# Antibody substitutions against a DUF465 domain-containing protein

The target was a DUF465 domain-containing protein, whose residues appear without a prefix: MATEDPGKIAAQLVELRVEHRDLDEAIARLAADRGADELTLKRLKKRKLRIKDMITALESRLIPDLDA

The starting antibody Fv, numbered sequentially along its heavy (H:) and light (L:) chains: VH: QVQLQESGPGLVKPSETLSLTCTVSGGSISSDDYSWGWIRQPPGKGLEWIGSIYYEGVTNYNPSLKSRVTISVDTSKNQFSLKMNSMTAADTAVYYCARQDNNLNPDDFGSYGPYIDYWGQGTLVTVSS VL: QSALTQPPSVSGAPGQRVAISCTGSSANPGSPRRVHWYQQLPRTAPKLLIYGSSLRASGVPDRFSGSQSGTSASLVITGLQPEDEADYFCQSGSIVTGLLVFGTGTKVTVL

All structures and binding changes here were computed from modelled interfaces rather than measured.

## H:p.Leu104Met and H:p.Pro106Phe

Introducing H:p.Leu104Met and H:p.Pro106Phe into CDR-H3 reduced predicted binding. H:Leu104 had nestled among Arg47, Arg50, Ile51 and Met54, while H:Pro106 touched Met54. The variant yielded no reliable complex, leaving the cause unclear, and the starting design remained the current lead.

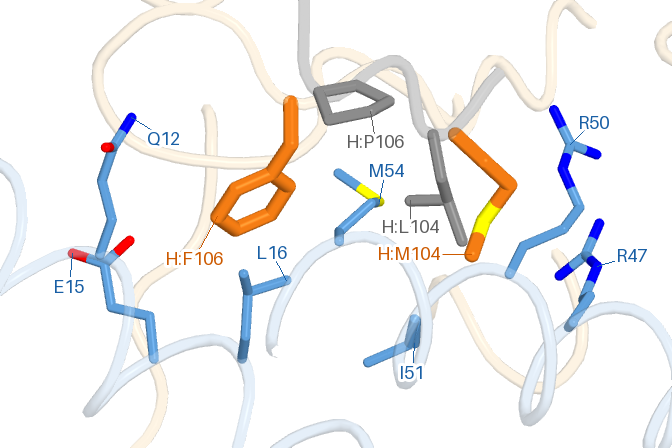
H:p.Leu104Met and H:p.Pro106Phe near Arg47, Arg50, Ile51 and Met54, with old side chains gray, new ones orange and target residues blue. Only one of the repeated predictions is pictured each time, with dashes for its possible hydrogen bonds; the text follows the consensus of the predictions, so the two can differ.

## H:p.Asp32Trp, H:p.Asn103Ser and H:p.Asn105Ser

Combining H:p.Asp32Trp in CDR-H1 with H:p.Asn103Ser and H:p.Asn105Ser in CDR-H3 was predicted to be advantageous, and this variant became the current lead. H:Asp32 had formed salt bridges with Arg43 and Lys46. Tryptophan kept the backbone hydrogen bond to Arg43 and lay against Leu39, Lys42 and Arg43, while the serines made little or no contact. Long basic side chains offer hydrocarbon surface that can suit an aromatic ring, although no substitution could be credited individually.

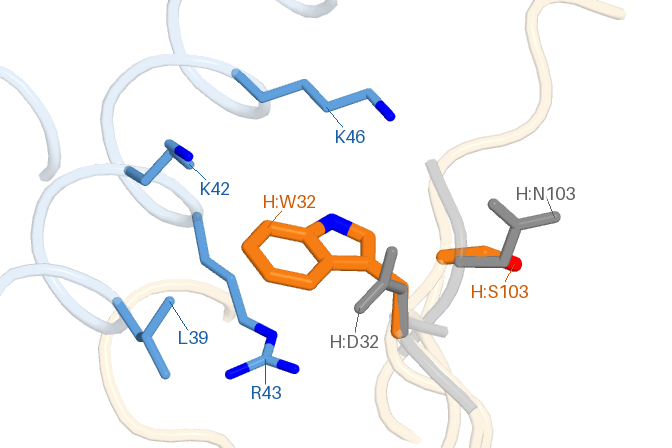
H:p.Asp32Trp and H:p.Asn103Ser with Leu39, Lys42, Arg43 and Lys46, the old binder superimposed on the new complex.

## H:p.Leu104Gly, H:p.Ser105Arg and H:p.Asp108Ser

With H:p.Leu104Gly, H:p.Ser105Arg and H:p.Asp108Ser in CDR-H3, the modelled interface deteriorated. Glycine traded leucine's packing for a backbone hydrogen bond to Arg50, H:Ser108 lacked the aspartate's salt bridge to Arg61, and H:Arg105 only grazed Met54, as serine had. Losing either the nonpolar side chain or the charge pair may have been costly.

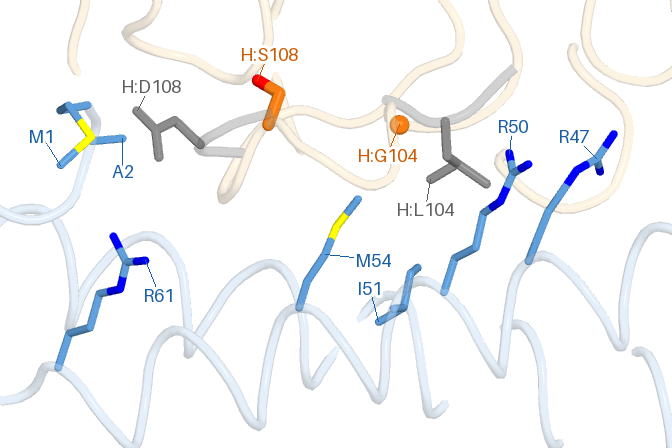
H:p.Leu104Gly and H:p.Asp108Ser with Arg47, Arg50, Ile51, Met54 and Arg61.

## H:p.Val58Leu

H:p.Val58Leu, in CDR-H2, brought a large predicted loss. Valine had rested against Leu39, but the leucine variant could not be placed dependably on the target. The spot may have had room only for a compact side chain.

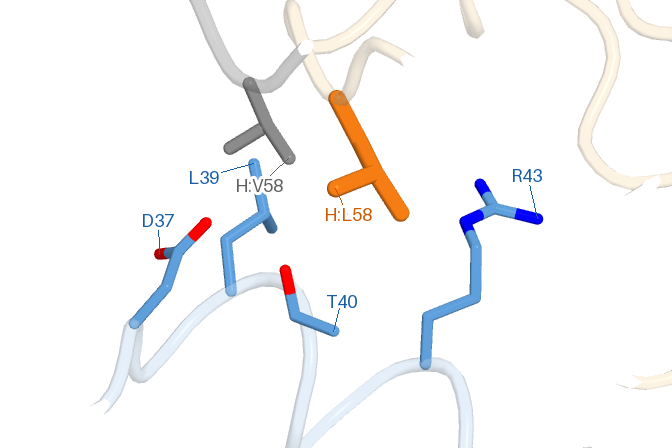
H:p.Val58Leu beside Asp37, Leu39, Thr40 and Arg43.

## H:p.Trp32Asp, H:p.Glu56Phe and H:p.Leu104Tyr

Spanning the heavy-chain loops, H:p.Trp32Asp, H:p.Glu56Phe and H:p.Leu104Tyr were predicted to be severely damaging. They removed the tryptophan, the glutamate that paired with Arg43, and the leucine against Ile51 and Met54. No trustworthy arrangement emerged to separate their effects.

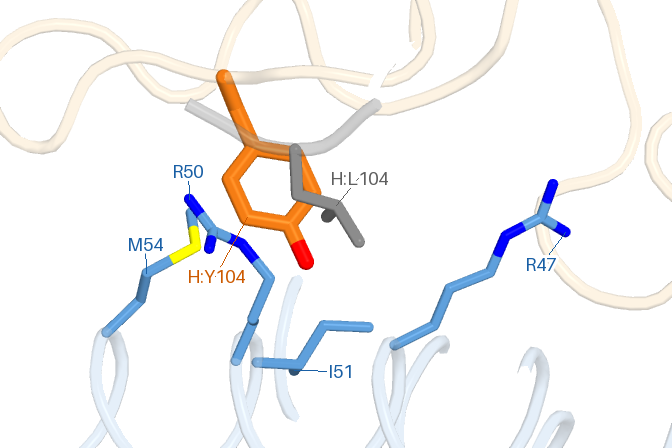
H:p.Leu104Tyr among Arg47, Arg50, Ile51 and Met54.

## H:p.Tyr54Leu, H:p.Leu104Ile and H:p.Asp107Asn

Predicted binding fell sharply with H:p.Tyr54Leu in CDR-H2 plus H:p.Leu104Ile and H:p.Asp107Asn in CDR-H3. H:Tyr54 had leaned on Arg43 and hydrogen-bonded to Arg47, whereas H:Asp107 had no lasting contact. The new binding mode was uncertain, but losing the ring or moving the branch point of H:Leu104 could have spoiled the fit.

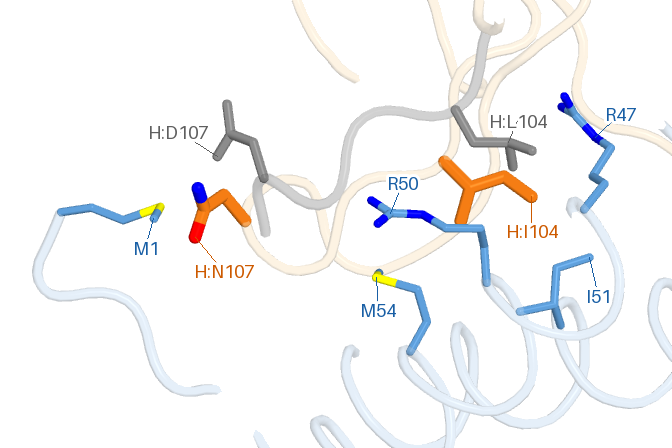
H:p.Leu104Ile and H:p.Asp107Asn with Met1, Arg47, Arg50, Ile51 and Met54.

## H:p.Leu104Phe and H:p.Phe109Leu

The CDR-H3 exchange of H:p.Leu104Phe and H:p.Phe109Leu greatly worsened the modelled interface. H:Phe104 met Leu16 and Met54 but abandoned Arg47, Arg50 and Ile51. The smaller H:Leu109 kept Leu58 and lost Met54. Both positions stayed hydrophobic, suggesting that shape mattered too.

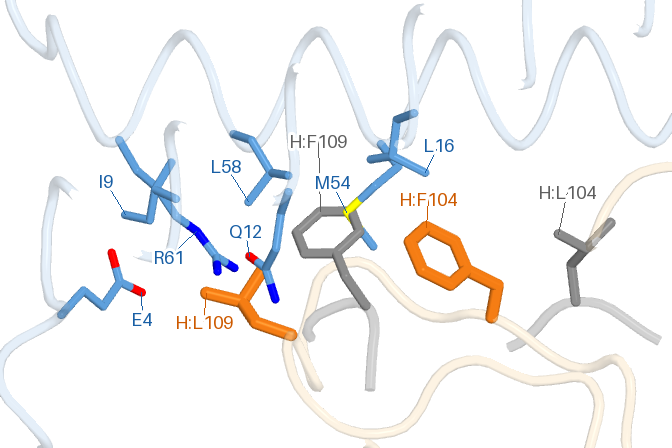
H:p.Leu104Phe and H:p.Phe109Leu near Leu16, Met54, Leu58 and Arg61.

## H:p.Tyr54Leu and H:p.Leu104Phe

Pairing H:p.Tyr54Leu with H:p.Leu104Phe gave a large predicted loss. Both replaced side chains had touched Arg47, and without them no credible complex was found. Each substitution had appeared in an earlier unfavorable combination, but never alone.

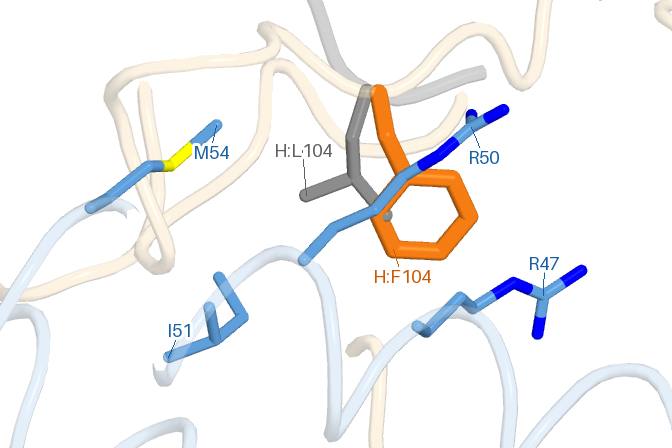
H:p.Leu104Phe with Arg47, Arg50, Ile51 and Met54, the variant superimposed on the earlier design's complex.

## H:p.Tyr54Phe and L:p.Gly98Gln

H:p.Tyr54Phe, together with L:p.Gly98Gln in CDR-L3, improved predicted binding and became the current lead. Phenylalanine stayed against Arg43 but lacked the hydroxyl that had bonded to Arg47. That arginine now formed a backbone hydrogen bond with H:Asn102 and touched L:Ile95, so it may have been freed for other partners. Position L:98 had no persistent contact before or after, though a contribution could not be excluded.

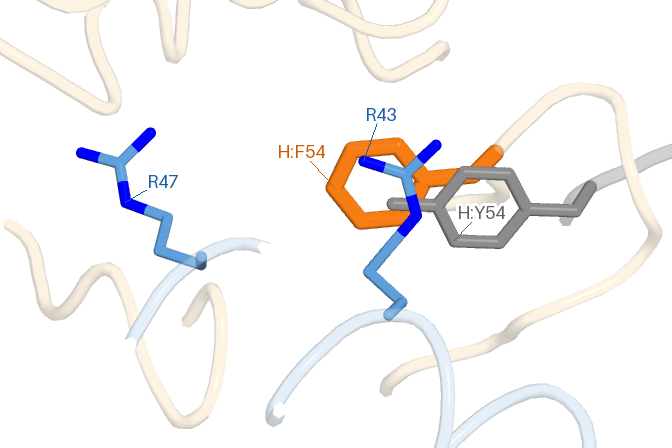
H:p.Tyr54Phe beside Arg43 and Arg47.

## H:p.Phe54Leu and H:p.Ser111Asn

H:p.Phe54Leu with H:p.Ser111Asn in CDR-H3 was predicted to be highly damaging. The ring against Arg43 was removed, while the serine had held no regular contact in the current lead. Once again, a variant containing H:Leu54 found no convincing placement, hinting that Arg43 favored a flat aromatic neighbor.

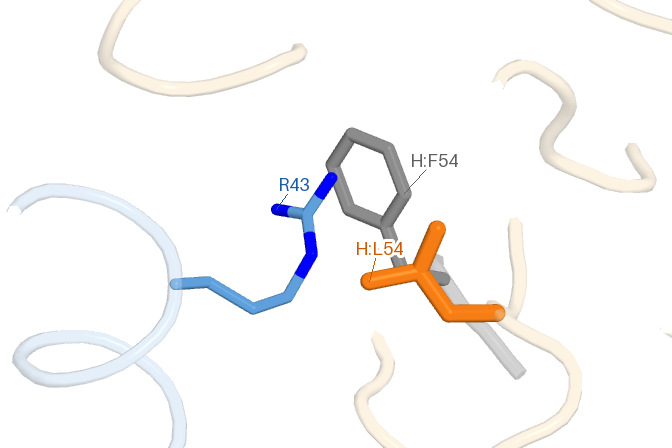
H:p.Phe54Leu beside Arg43.

## H:p.Phe54Tyr and H:p.Phe109Leu

Predicted binding was reduced by H:p.Phe54Tyr and H:p.Phe109Leu. Tyrosine regained its hydrogen bond to Arg47, while H:Asn102 lost its own. H:Phe109 had covered Met54, Ala57, Leu58 and Arg61, yet leucine reached only Leu58, perhaps being too small for this broad patch. Either substitution could have been responsible.

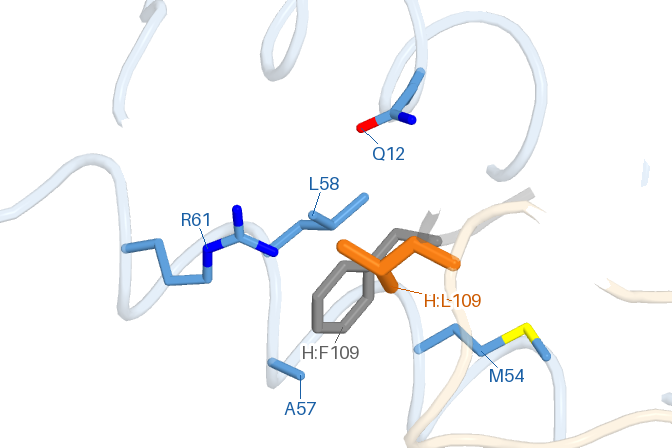
H:p.Phe109Leu with Gln12, Met54, Ala57, Leu58 and Arg61.

## L:p.Ala57Pro

L:p.Ala57Pro, in CDR-L2, produced a predicted gain and was carried forward as the current lead. Neither alanine nor proline consistently touched the target, so contacts did not explain the result. Proline restricts the backbone and might have steadied the loop.

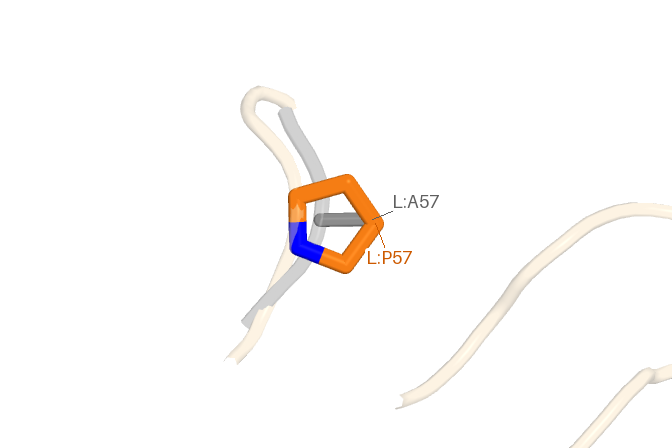
L:p.Ala57Pro, with no target residue near enough to draw.

## L:p.Pro32Trp

L:p.Pro32Trp, in CDR-L1, was predicted to be tolerated, with essentially no change. Proline had only brushed Glu15, and tryptophan found no stable partner, suggesting a peripheral position. The current lead kept its proline.

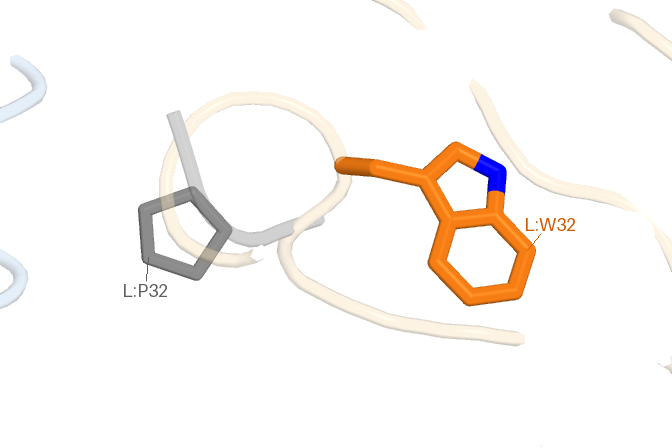
L:p.Pro32Trp, the old binder superimposed on the new complex, with no target residue near enough to draw.

## L:p.Arg34Glu

The CDR-L1 charge reversal L:p.Arg34Glu made the modelled interface deteriorate markedly. Arginine had formed a salt bridge with Glu15, which glutamate scarcely touched. The antibody shifted, gaining some contacts but separating H:Trp32 from Arg47, H:Asp108 from Gln12 and H:Phe109 from Met54. Turning attraction into repulsion probably drove the movement.

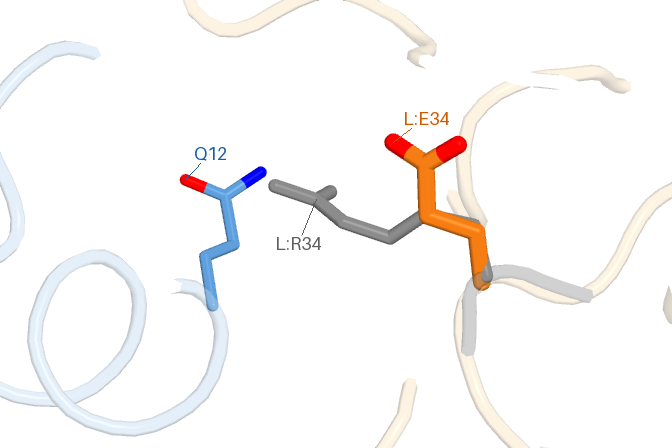
L:p.Arg34Glu with Gln12, the old binder superimposed on the new complex.

## H:p.Leu104Tyr

On its own, H:p.Leu104Tyr caused a large predicted loss. Tyrosine retained Arg47 and Ile51 but lost Arg50 and Met54. Further along the loop, H:Asp108 let go of Gln12 and H:Phe109 of Ala57. The longer, rigid side chain apparently fitted the leucine's site poorly and disturbed its neighbors.

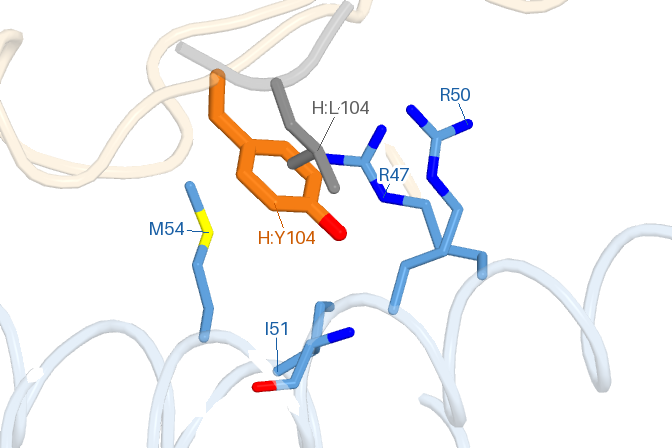
H:p.Leu104Tyr among Arg47, Arg50, Ile51 and Met54.

## H:p.Trp32Gln and H:p.Phe54Trp

H:p.Trp32Gln and H:p.Phe54Trp together strongly reduced predicted binding. In the current lead, H:Trp32 lay across Arg43, Lys46, Arg47 and Arg50. Glutamine kept the backbone bond to Arg43 and hydrogen-bonded to Lys46, but lost that broad coverage. H:Trp54 touched Arg47 as well as Arg43, and may have either compensated too little or added crowding.

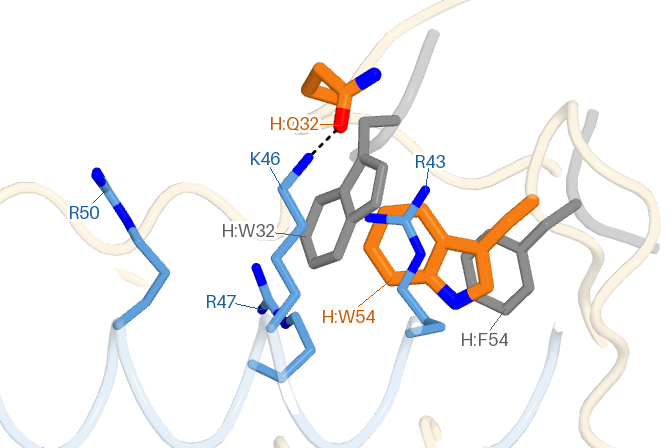
H:p.Trp32Gln and H:p.Phe54Trp with Arg43, Lys46, Arg47 and Arg50.

## H:p.Ser105Leu and H:p.Ser111Arg

H:p.Ser105Leu and H:p.Ser111Arg, both in CDR-H3, were predicted to be very damaging. H:Ser111, by now hydrogen-bonded to Glu19 and Arg47, gave way to an arginine that formed salt bridges with Glu19 and Asp22. H:Leu105 lost serine's faint contact with Met54, and H:Phe109 left Ala57 and Arg61 while gaining Gln12. The added bulk may have displaced the loop, outweighing the new charge pairs.

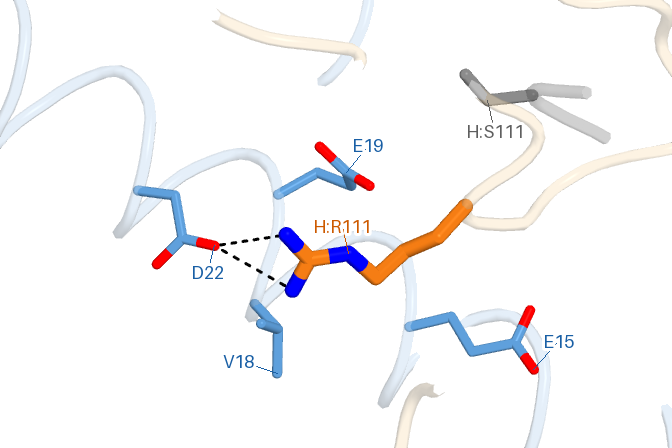
H:p.Ser111Arg with Glu15, Val18, Glu19 and Asp22, the old binder superimposed on the new complex.

## The final design and the target's preferences

The best design overall carried H:p.Asp32Trp, H:p.Tyr54Phe, H:p.Asn103Ser, H:p.Asn105Ser, L:p.Ala57Pro and L:p.Gly98Gln. Its interface was confidently modelled, and its predicted binding was far better than at the start.

Final sequence: VH: QVQLQESGPGLVKPSETLSLTCTVSGGSISSWDYSWGWIRQPPGKGLEWIGSIFYEGVTNYNPSLKSRVTISVDTSKNQFSLKMNSMTAADTAVYYCARQDNSLSPDDFGSYGPYIDYWGQGTLVTVSS VL: QSALTQPPSVSGAPGQRVAISCTGSSANPGSPRRVHWYQQLPRTAPKLLIYGSSLRPSGVPDRFSGSQSGTSASLVITGLQPEDEADYFCQSGSIVTQLLVFGTGTKVTVL

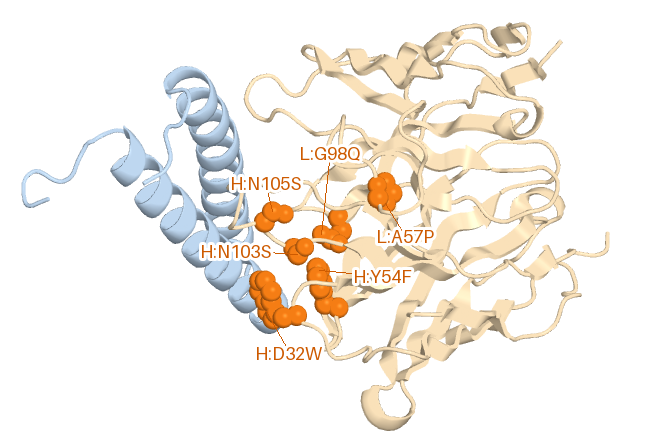
The whole final complex, with the target pale blue, the binder pale orange and side chains that differ from the start as orange spheres.

On this helical target, the predictions favored aromatic rings against the basic stretch from Arg43 to Arg50: tryptophan at H:32 and phenylalanine at H:54. The nonpolar surface was best served by leucine at H:104 against Ile51 and Met54, phenylalanine at H:109 from Met54 to Arg61, and compact valine at H:58 beside Leu39 and Thr40. Several of these preferences rested on combined substitutions.

Complementary charges framed that packing, with L:Arg34 facing Glu15, H:Glu56 facing Arg43 and H:Asp33 facing Arg50. Small, polar H:Ser111 linked Glu19 and Arg47, while the unvaried L:Ile95 and L:Val96 covered the surface around Glu19 and Leu23.

The predictions argued most clearly against an acid at L:34, leucine at H:58 and tyrosine at H:104. More tentatively, they discouraged any other replacement of H:Leu104, losing the rings at H:32, H:54 or H:109, and enlarging H:Ser111, even to gain salt bridges.